Side-chain replacements in an antibody Fv against a Campylobacter RusA-family endodeoxyribonuclease

Target, possibly one domain of the enzyme: MKLVYVLRLENLTYNPVPYKRTTQRQKWVDKGYKKYLAFKELLRWQFKAQNKAEPRLSGRYHVSIVATYKDKTHGDTDNIAKGVNDALFSDDKLVSGDYDFRYGKFGGLEVKIYKVE

Starting Fv: VH: EVQLQESGPSLVKPSQTLSLTCSVTGDSVSRKSYSWIRKFPGNKLEYMGYIFDGGDILYHPSLKSRISITRDTSKNQHYLQLSSVTTEDTATYYCANNNAKYWGEGTLVTVSA VL: DIVLTQSPATLSVTPGDSVSLSCRASQSIETYLHWYQQKSHESPRLLIKYAEQRLSGIPSRFSGSGSGTDFTLSINSVETEDFGMYFCQQAESLPATFGGGTKLEIK

In silico complex, binder last:
């Protein structure tokens, strides 16, 4: 495995946002889903800005994630990795990962992407 | 609760292959990442390699030519094989989960003629 | 590889003493440092993750500090159950690496 990309979000005034699925016809009224979509767009924009690459990675990868929560009002932590994979990869079935979390003054997210050979 | 247990021979002759099993309870080997770690005489700890939730593997570069990590999801086990051992491979061998929060009890393997 | 240097190699103390254990990294690891305790005949136990965050069930006499390259594990008022080995580990890059350890022993 070789480290190929790093994405860092720092100094967020909110906690990292987990993946949210909606099955409702009117996806636009679900505040949780809208919050996730906004965070997904942030991930994709920041990935492109920081790595000069399109956030539609294809191939086999390993993704190491550390979430920083600013407080304990966060939801299911398992869905952070799913949200990152949904944001950055064209086929998340080829993506393995590690996830951990910590607390800090600000919300944040560090994503290290390794190419699997 | 997650529990990890190493098993295998305690004595291996030089040039042979060391084979160990990690049995996992309270979690699934296919849904979490695991690692093999060894502690040498003199208290040096070394990550040997990782098996990730998707089955992908990362080996320590110094071991890459002679290490194999595999799993059997139906038995909820993962395995270490280290070929061409020498007395310098004498160590206590541990399996651990993601981020080494949970460790097995460890098993001492002595490599001796 | 990131090299972690722990000092001193051995600390001899009397129960009730307060001690500090040093871990220094060969390059910045930000706050991506973990501390482990290993008592005789036991497996390592994770005490502190990310330099300062004590795990649940770890006594409050243990604390961690530092960032970048210089890290400290502090034990206020050492108890007899605290004697053993202490290891730092970097979590900045794979593969993770450990320091050489500090042995905490009774004087």
């Amino acid at each position: 495995m070789k480290l190929v990309y790093v994405l860092r979000l720092e100094n967020l005034t909110y906690n990292p946002v987990p993946y949210k699925r909606t099955t409702q016809r009117q996806k636009w009224v679900d505040k949780g889903y809208k919050k996730y979509l906004a965070f997904k767009e942030l991930l994709r924009w920041q990935f492109k800005a920081q790595n000069k690459a399109e956030p539609r990675l294809s191939g086999r990868y390993h993704v190491s994630i550390v979430a920083t929560y600013k407080d304990k009002t966060h939801g299911d932590t398992d869905n952070i990795a799913k949200g990152v994979n949904d944001a950055l990869f064209s086929d998340d079935k080829l993506v393995s990962g590690d996830y951990d979390f910590r607390y800090g003054k600000f919300g944040g997210l560090e994503v290290k992407i390794y190419k699997v050979e | 609760e997650v529990q990890l247990q190493e098993s295998g021979p305690s004595l291996v002759k030089p040039s042979q292959t060391l084979s160990l099993t990690c049995s996992v309870t309270g979690d699934s080997v296919s849904r979490k990442s695991y690692s093999w770690i060894r502690k040498f005489p003199g208290n040096k700890l070394e990550y040997m390699g990782y098996i990730f939730d998707g089955g992908d593997i990362l080996y320590h570069p110094s071991l890459k030519s002679r290490i194999s990590i595999t799993r059997d999801t139906s038995k909820n086990q993962h395995y270490l094989q280290l070929s061409s051992v020498t007395t310098e491979d004498t160590a206590t061998y541990y399996c651990a989960n993601n981020n080494a929060k949970y460790w097995g009890e460890g098993t001492l393997v002595t490599v001796s003629a | 590889d990131i090299v972690l240097t722990q000092s001193p190699a051995t600390l001899s103390v009397t129960p009730g003493d307060s001690v500090s254990l040093s871990c220094r990294a060969s390059q910045s690891i930000e706050t991506y440092l973990h501390w482990y305790q290993q008592k005789s005949h036991e497996s390592p136990r994770l005490l502190i993750k990310y330099a300062e965050q004590r795990l649940s069930g770890i006594p409050s006499r243990f604390s961690g500090s530092g960032s970048g390259t210089d890290f400290t594990l502090s034990i206020n008022s050492v108890e007899t159950e605290d004697f053993g080995m202490y290891f730092c580990q970097q979590a900045e890059s794979l593969p993770a690496t450990f320091g050489g350890g500090t042995k905490l022993e009774i004087k």

The site lay mainly on the target's strands, mixing acidic residues (Asp98, Asp100, Glu110), basic ones (Arg8, Arg102, Lys112) and nonpolar ones such as Val66, with loop residues alongside. Antibody residues are marked HC (heavy chain) or LC (light chain) and numbered sequentially along each chain; unmarked residues belong to the target.

All structures and outcomes here were predicted by computation, and none was measured in an assay. Each trial modified the incumbent, the best design so far, and was compared with it.

Trial 1. HC p.Asn99Ser with LC p.Tyr32Ile/p.Ser93Arg was far inferior by the score. HC Asn99 had rested against Asp100, LC Tyr32 had packed against and hydrogen-bonded to Glu110, and LC Ser93 had grazed Tyr114. Isoleucine cannot make that hydrogen bond, but the variant could not be placed reliably on the target, so the cause stayed unresolved.

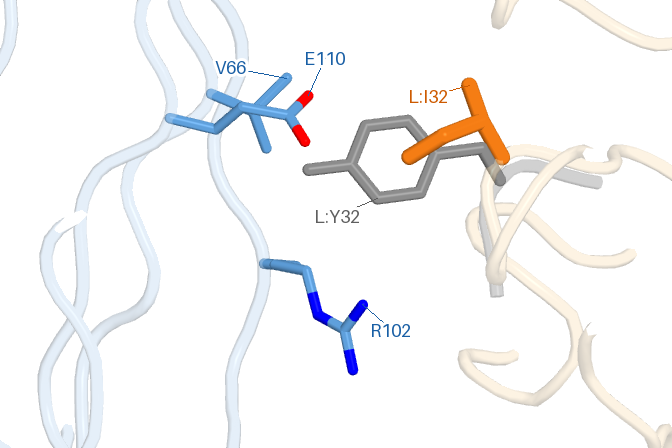
LC p.Tyr32Ile near target Val66, Arg102 and Glu110, with the old side chain gray, the new one orange and target residues blue. Throughout, dashed lines are the polar contacts of just the one model drawn; the text counts only contacts that most of the models share.

Trial 2. For HC p.Asp53Lys with LC p.Glu30Pro/p.Tyr50Thr, the predicted effect was strongly negative. HC Asp53 had bonded to the Gly97 backbone and LC Glu30 had paired with Arg8. LC Tyr50, in CDR-L2, had lain against Val66, Asp100 and Arg102, hydrogen-bonding to Asp100. No dependable binding arrangement emerged, and any of the replacements could have been responsible.

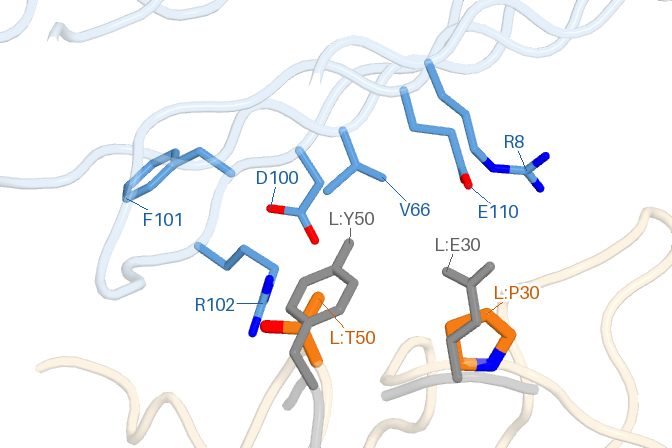
LC p.Glu30Pro/p.Tyr50Thr near target Arg8, Val66, Asp100, Arg102 and Glu110.

Trial 3. HC p.Asp56Val with LC p.Gln53Asn proved superior by the score and became the incumbent. In CDR-H2, HC Val56 gave up the aspartate's salt bridge to Arg60, kept contact with Val116 and added Ser96. The shorter LC Asn53 stopped packing against Tyr103 but retained the bond to its backbone and the contact with Arg102. A nonpolar group may suit the surface beside Val116, although neither replacement was tested alone.

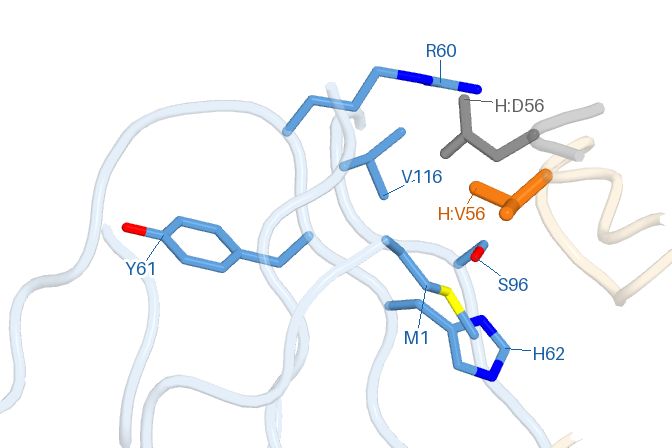
HC p.Asp56Val near target Arg60, Ser96 and Val116.

Trial 4. LC p.Glu30Arg had a positive predicted effect and was carried forward. The CDR-L1 glutamate had paired with Arg8 while sitting close to the like-charged Glu110. Arginine reversed the situation, bridging to Glu110 while approaching Arg8 and Lys112. Both residues thus met attraction and repulsion, but the balance in this mixed patch apparently favored a positive charge.

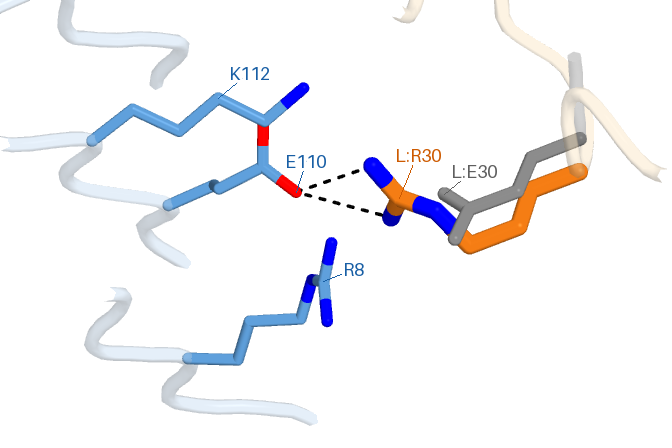
LC p.Glu30Arg near target Arg8, Glu110 and Lys112.

Trial 5. HC p.Asp53Ser with LC p.Tyr32Ser left the score essentially level, and the incumbent stayed. HC Ser53 bonded to the Gly97 backbone, which the aspartate now only brushed. LC Ser32 lost the tyrosine's contacts with Val66 and Glu110, while LC Arg30 switched from Glu110 to Glu10. Either gains offset losses, or this tyrosine mattered less than its contacts suggested.

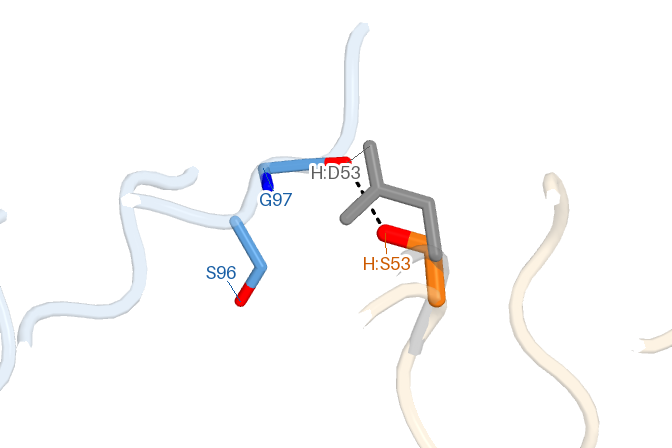
HC p.Asp53Ser near target Ser96 and Gly97.

Trial 6. The predicted effect of HC p.Asn99Arg was neutral, and it was not adopted. The CDR-H3 asparagine had scarcely reached Asp100. Arginine packed against that residue, formed a salt bridge with Asp98 and bonded to the Ile65 backbone. The cost of desolvating and ordering a long, charged side chain may have cancelled these gains.

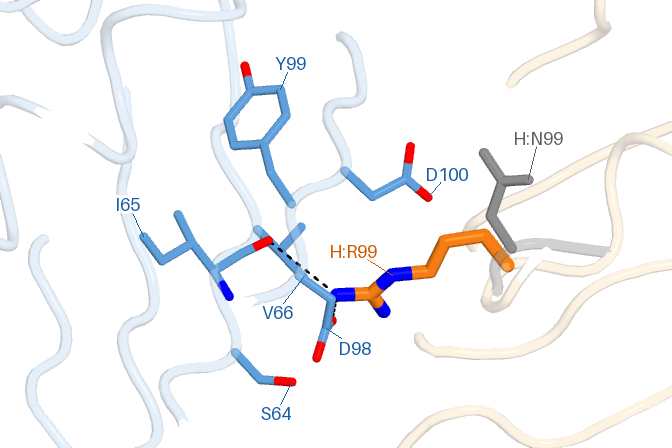
HC p.Asn99Arg near target Ile65, Asp98 and Asp100.

Trial 7. With LC p.Tyr50Ser, the design was far inferior by the score. Serine kept contact with Arg102 but lost the packing against Val66 and Asp100 and the hydrogen bond to Asp100. It has a hydroxyl too, but presumably lacked the reach and broad face of the ring. This lone replacement also offered a plausible explanation for trial 2.

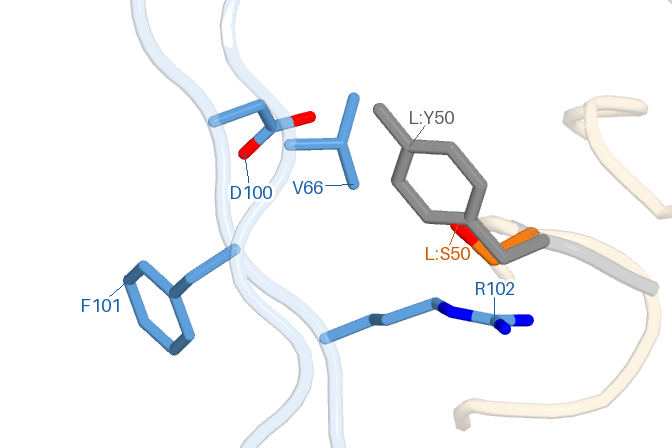
LC p.Tyr50Ser near target Val66, Asp100 and Arg102.

Trial 8. HC p.Phe52Tyr made no appreciable difference to the score and was set aside. Both rings packed against Met1, His62 and Asp98, and the added hydroxyl found no hydrogen-bond partner on the target. Elsewhere, LC Glu92 lost its salt bridge to Lys112 without an evident net penalty.

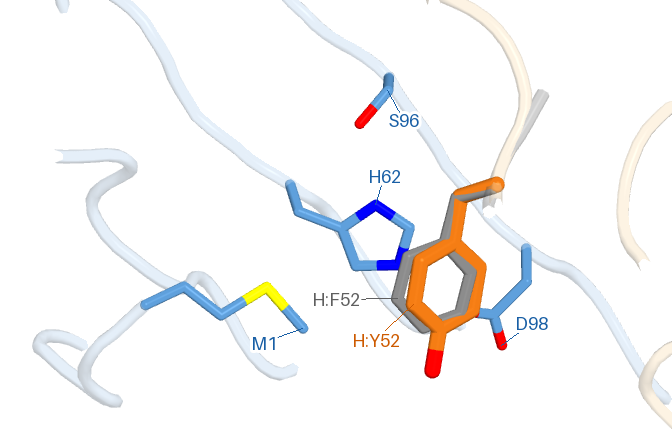
HC p.Phe52Tyr near target Met1, His62 and Asp98.

Trial 9. HC p.Tyr34Trp/p.Asp53Asn with LC p.Ala91Ser was about equal to the incumbent by the score and did not displace it. Neither aromatic residue at HC 34 touched the target consistently, and LC Ser91 only grazed Lys112, where alanine had made no steady contact. HC Asn53 bonded to the Gly97 backbone as serine had, suggesting that several small polar residues fit there.

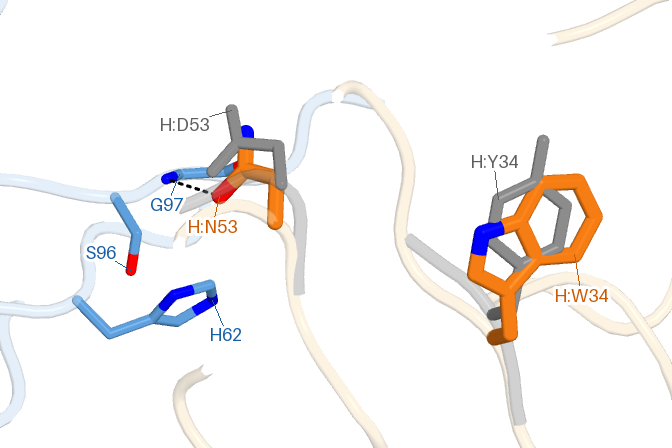
HC p.Tyr34Trp/p.Asp53Asn with target His62, Ser96 and Gly97.

Trial 10. A negative effect was predicted for HC p.Val56Pro with LC p.Glu92Tyr/p.Leu94Phe. HC Pro56 kept Val116 but traded Ser96 for Met1 and His62, while HC Phe52 lost Met1. In CDR-L3, LC Tyr92 retained the backbone bond to Lys112 but not the salt bridge, and LC Phe94 lost the leucine's faint contacts. Either the missing charge or proline's constraint on the loop could have contributed.

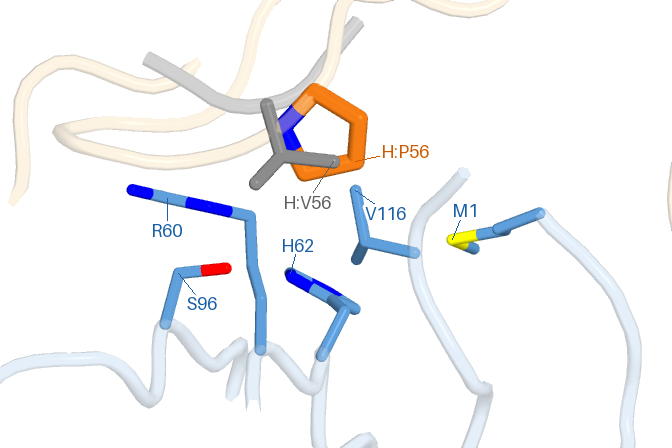
HC p.Val56Pro near target Met1, His62, Ser96 and Val116.

Trial 11. LC p.Glu92Leu/p.Leu94Trp was markedly inferior by the score, and its position on the target was uncertain. Leucine could not reproduce the LC Glu92 salt bridge to Lys112. Tryptophan added bulk where LC Leu94 had lightly touched Met1, Ser64 and Tyr114. Crowding was possible, but the two effects could not be separated.

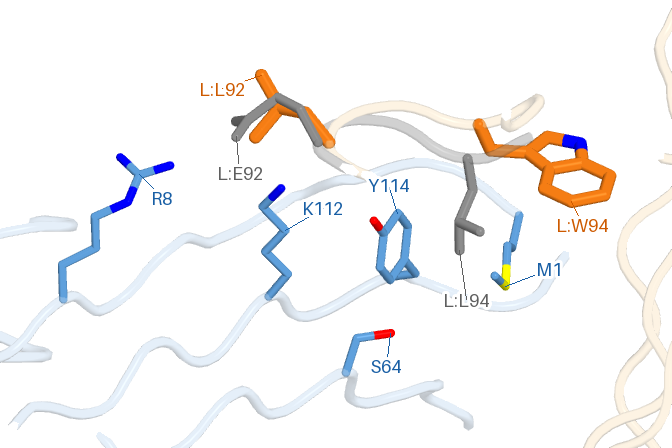
LC p.Glu92Leu/p.Leu94Trp, overlaid on the earlier design's pose, near target Met1, Ser64, Lys112 and Tyr114.

Trial 12. LC p.Lys49Val/p.Tyr50Met had a strongly negative predicted effect. LC Lys49, a framework residue, had formed a salt bridge with Asp100 and bonded to the Phe101 backbone. The two nonpolar replacements removed both polar partners of Asp100, along with the LC Tyr50 ring. That may explain why no convincing complex was modelled.

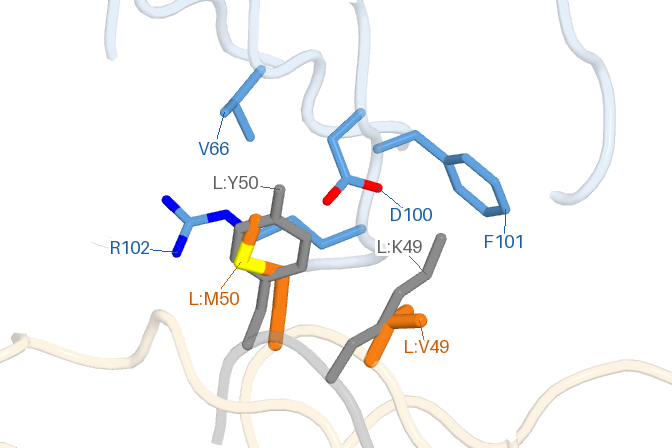
LC p.Lys49Val/p.Tyr50Met near target Val66, Asp100, Phe101 and Arg102.

Trial 13. HC p.Tyr34Trp/p.Gly54Lys/p.Asn99Arg was superior by the score, and all three entered the incumbent. HC Gly54 had merely brushed Ser96. Lysine packed against Val95 and Ser96 and bonded to the backbones of Asp92, Lys93 and Val95, whose carbonyl oxygens would suit its ammonium group. HC Arg99 paired with Asp98 and packed against Asp100, while HC Trp34 made no steady contact. Because those two had appeared in neutral trials, the lysine was the likeliest contributor, though it was never isolated.

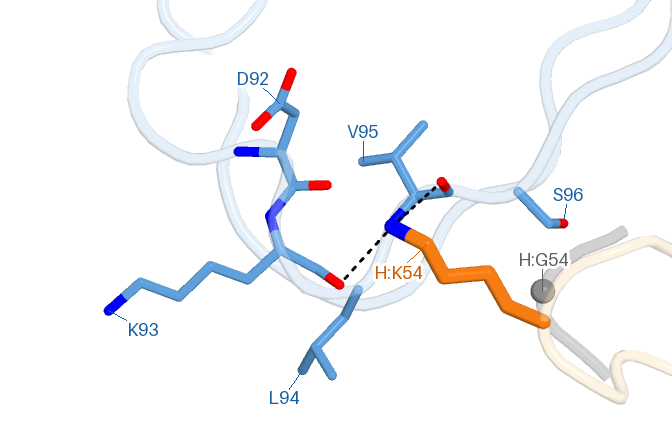
HC p.Gly54Lys near target Asp92, Lys93, Val95 and Ser96.

Trial 14. The predicted effect of HC p.Ser33Asp with LC p.Thr31Asn/p.Tyr50Arg was severely negative, leaving no trustworthy model of the complex. HC Ser33 had skimmed Gly97 and Asp98, and LC Thr31 had hydrogen-bonded to Arg102. Besides removing the LC Tyr50 ring, the replacements may have set like charges together: HC Asp33 near Asp98, and LC Arg50 near Arg102.

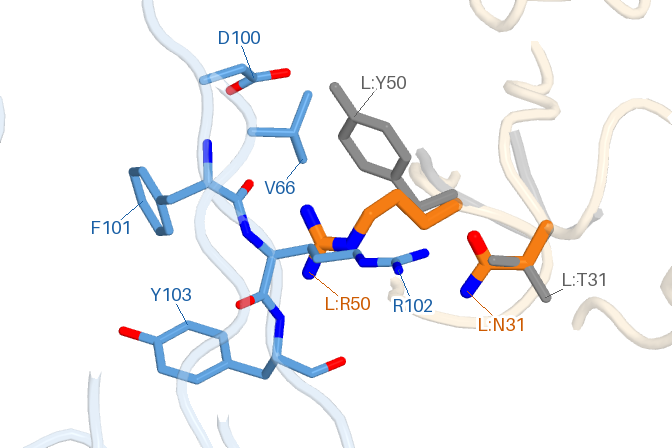
LC p.Thr31Asn/p.Tyr50Arg, overlaid on the earlier design's pose, near target Val66, Asp100, Arg102 and Tyr103.

Trial 15. HC p.Leu58Phe with LC p.Leu94Phe scored much like the incumbent, which was retained. HC Phe58 packed against Met1 as leucine had, and LC Phe94 added Met1 to the existing Tyr114 contact. This nonpolar patch seemed to accept larger rings without rewarding them.

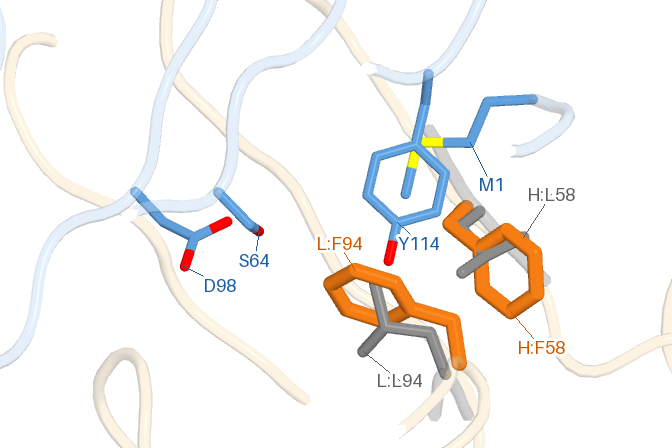
HC p.Leu58Phe and LC p.Leu94Phe near target Met1 and Tyr114.

Trial 16. HC p.Val56Glu with LC p.Arg30Trp came out inferior by the score. HC Glu56 restored a salt bridge to Arg60 and kept Val116, but lost Ser96. LC Trp30 packed against Arg8 and gave up the Glu110 salt bridge. Both replacements undid charge changes adopted in trials 3 and 4, so either could have accounted for the decline.

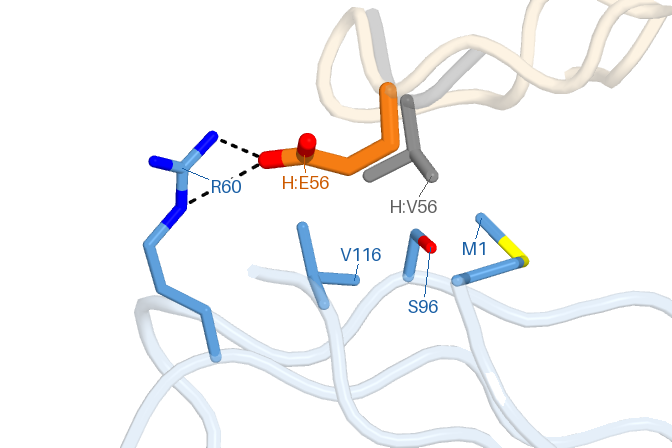
HC p.Val56Glu near target Arg60, Ser96 and Val116.

Trial 17. For HC p.Val56Tyr with LC p.Leu94Phe, the predicted effect was negligible, and the incumbent stood. HC Tyr56 kept valine's contacts, added Arg60 and Leu94, and bonded to the target's Leu94 backbone. However, HC Lys54 lost its bonds to Lys93 and Val95, and LC Phe94 lost Tyr114. The two HC side chains may have competed for the same stretch of target.

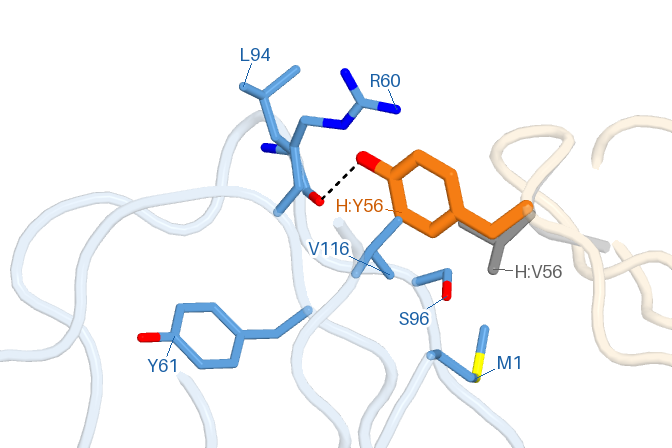
HC p.Val56Tyr near target Arg60, Leu94, Ser96 and Val116.

The best design overall came from trial 13 and carried HC p.Tyr34Trp/p.Gly54Lys/p.Asp56Val/p.Asn99Arg and LC p.Glu30Arg/p.Gln53Asn. It was far superior to the start by the score, with a confidently predicted interface.

Final Fv: VH: EVQLQESGPSLVKPSQTLSLTCSVTGDSVSRKSWSWIRKFPGNKLEYMGYIFDKGVILYHPSLKSRISITRDTSKNQHYLQLSSVTTEDTATYYCANNRAKYWGEGTLVTVSA VL: DIVLTQSPATLSVTPGDSVSLSCRASQSIRTYLHWYQQKSHESPRLLIKYAENRLSGIPSRFSGSGSGTDFTLSINSVETEDFGMYFCQQAESLPATFGGGTKLEIK

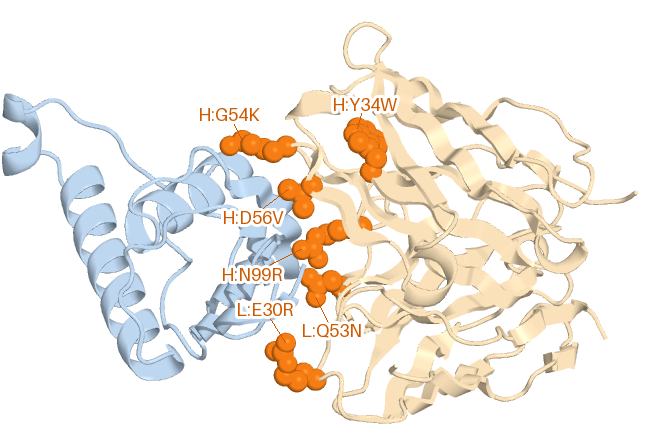
The final complex, with the target pale blue, the binder pale orange and side chains that differ from the start as orange spheres.

Most clearly, the predictions favored tyrosine at LC 50, spanning Val66, Asp100 and Arg102, with LC Lys49 beside it as a second partner for Asp100. They also favored arginine over glutamate at LC 30, near Glu110. On evidence from combined replacements, they favored lysine at HC 54 for the backbone of Asp92, Lys93 and Val95, valine or tyrosine at HC 56 beside Ser96 and Val116, and retaining LC Glu92 near Lys112.

Other positions appeared more permissive. HC 52 accepted phenylalanine or tyrosine against Met1 and His62, HC 53 a small polar residue by Gly97, and HC 58 and LC 94 leucine or phenylalanine. Arginine at HC 99 complemented Asp98 but brought no predicted gain alone.

The predictions argued most strongly against replacing LC Tyr50, since every variant lacking it fared far worse. More tentatively, they disfavored an acid or proline at HC 56 and hydrophobic residues at LC 92. Extra bulk or additional contacts did not by themselves ensure better predicted binding.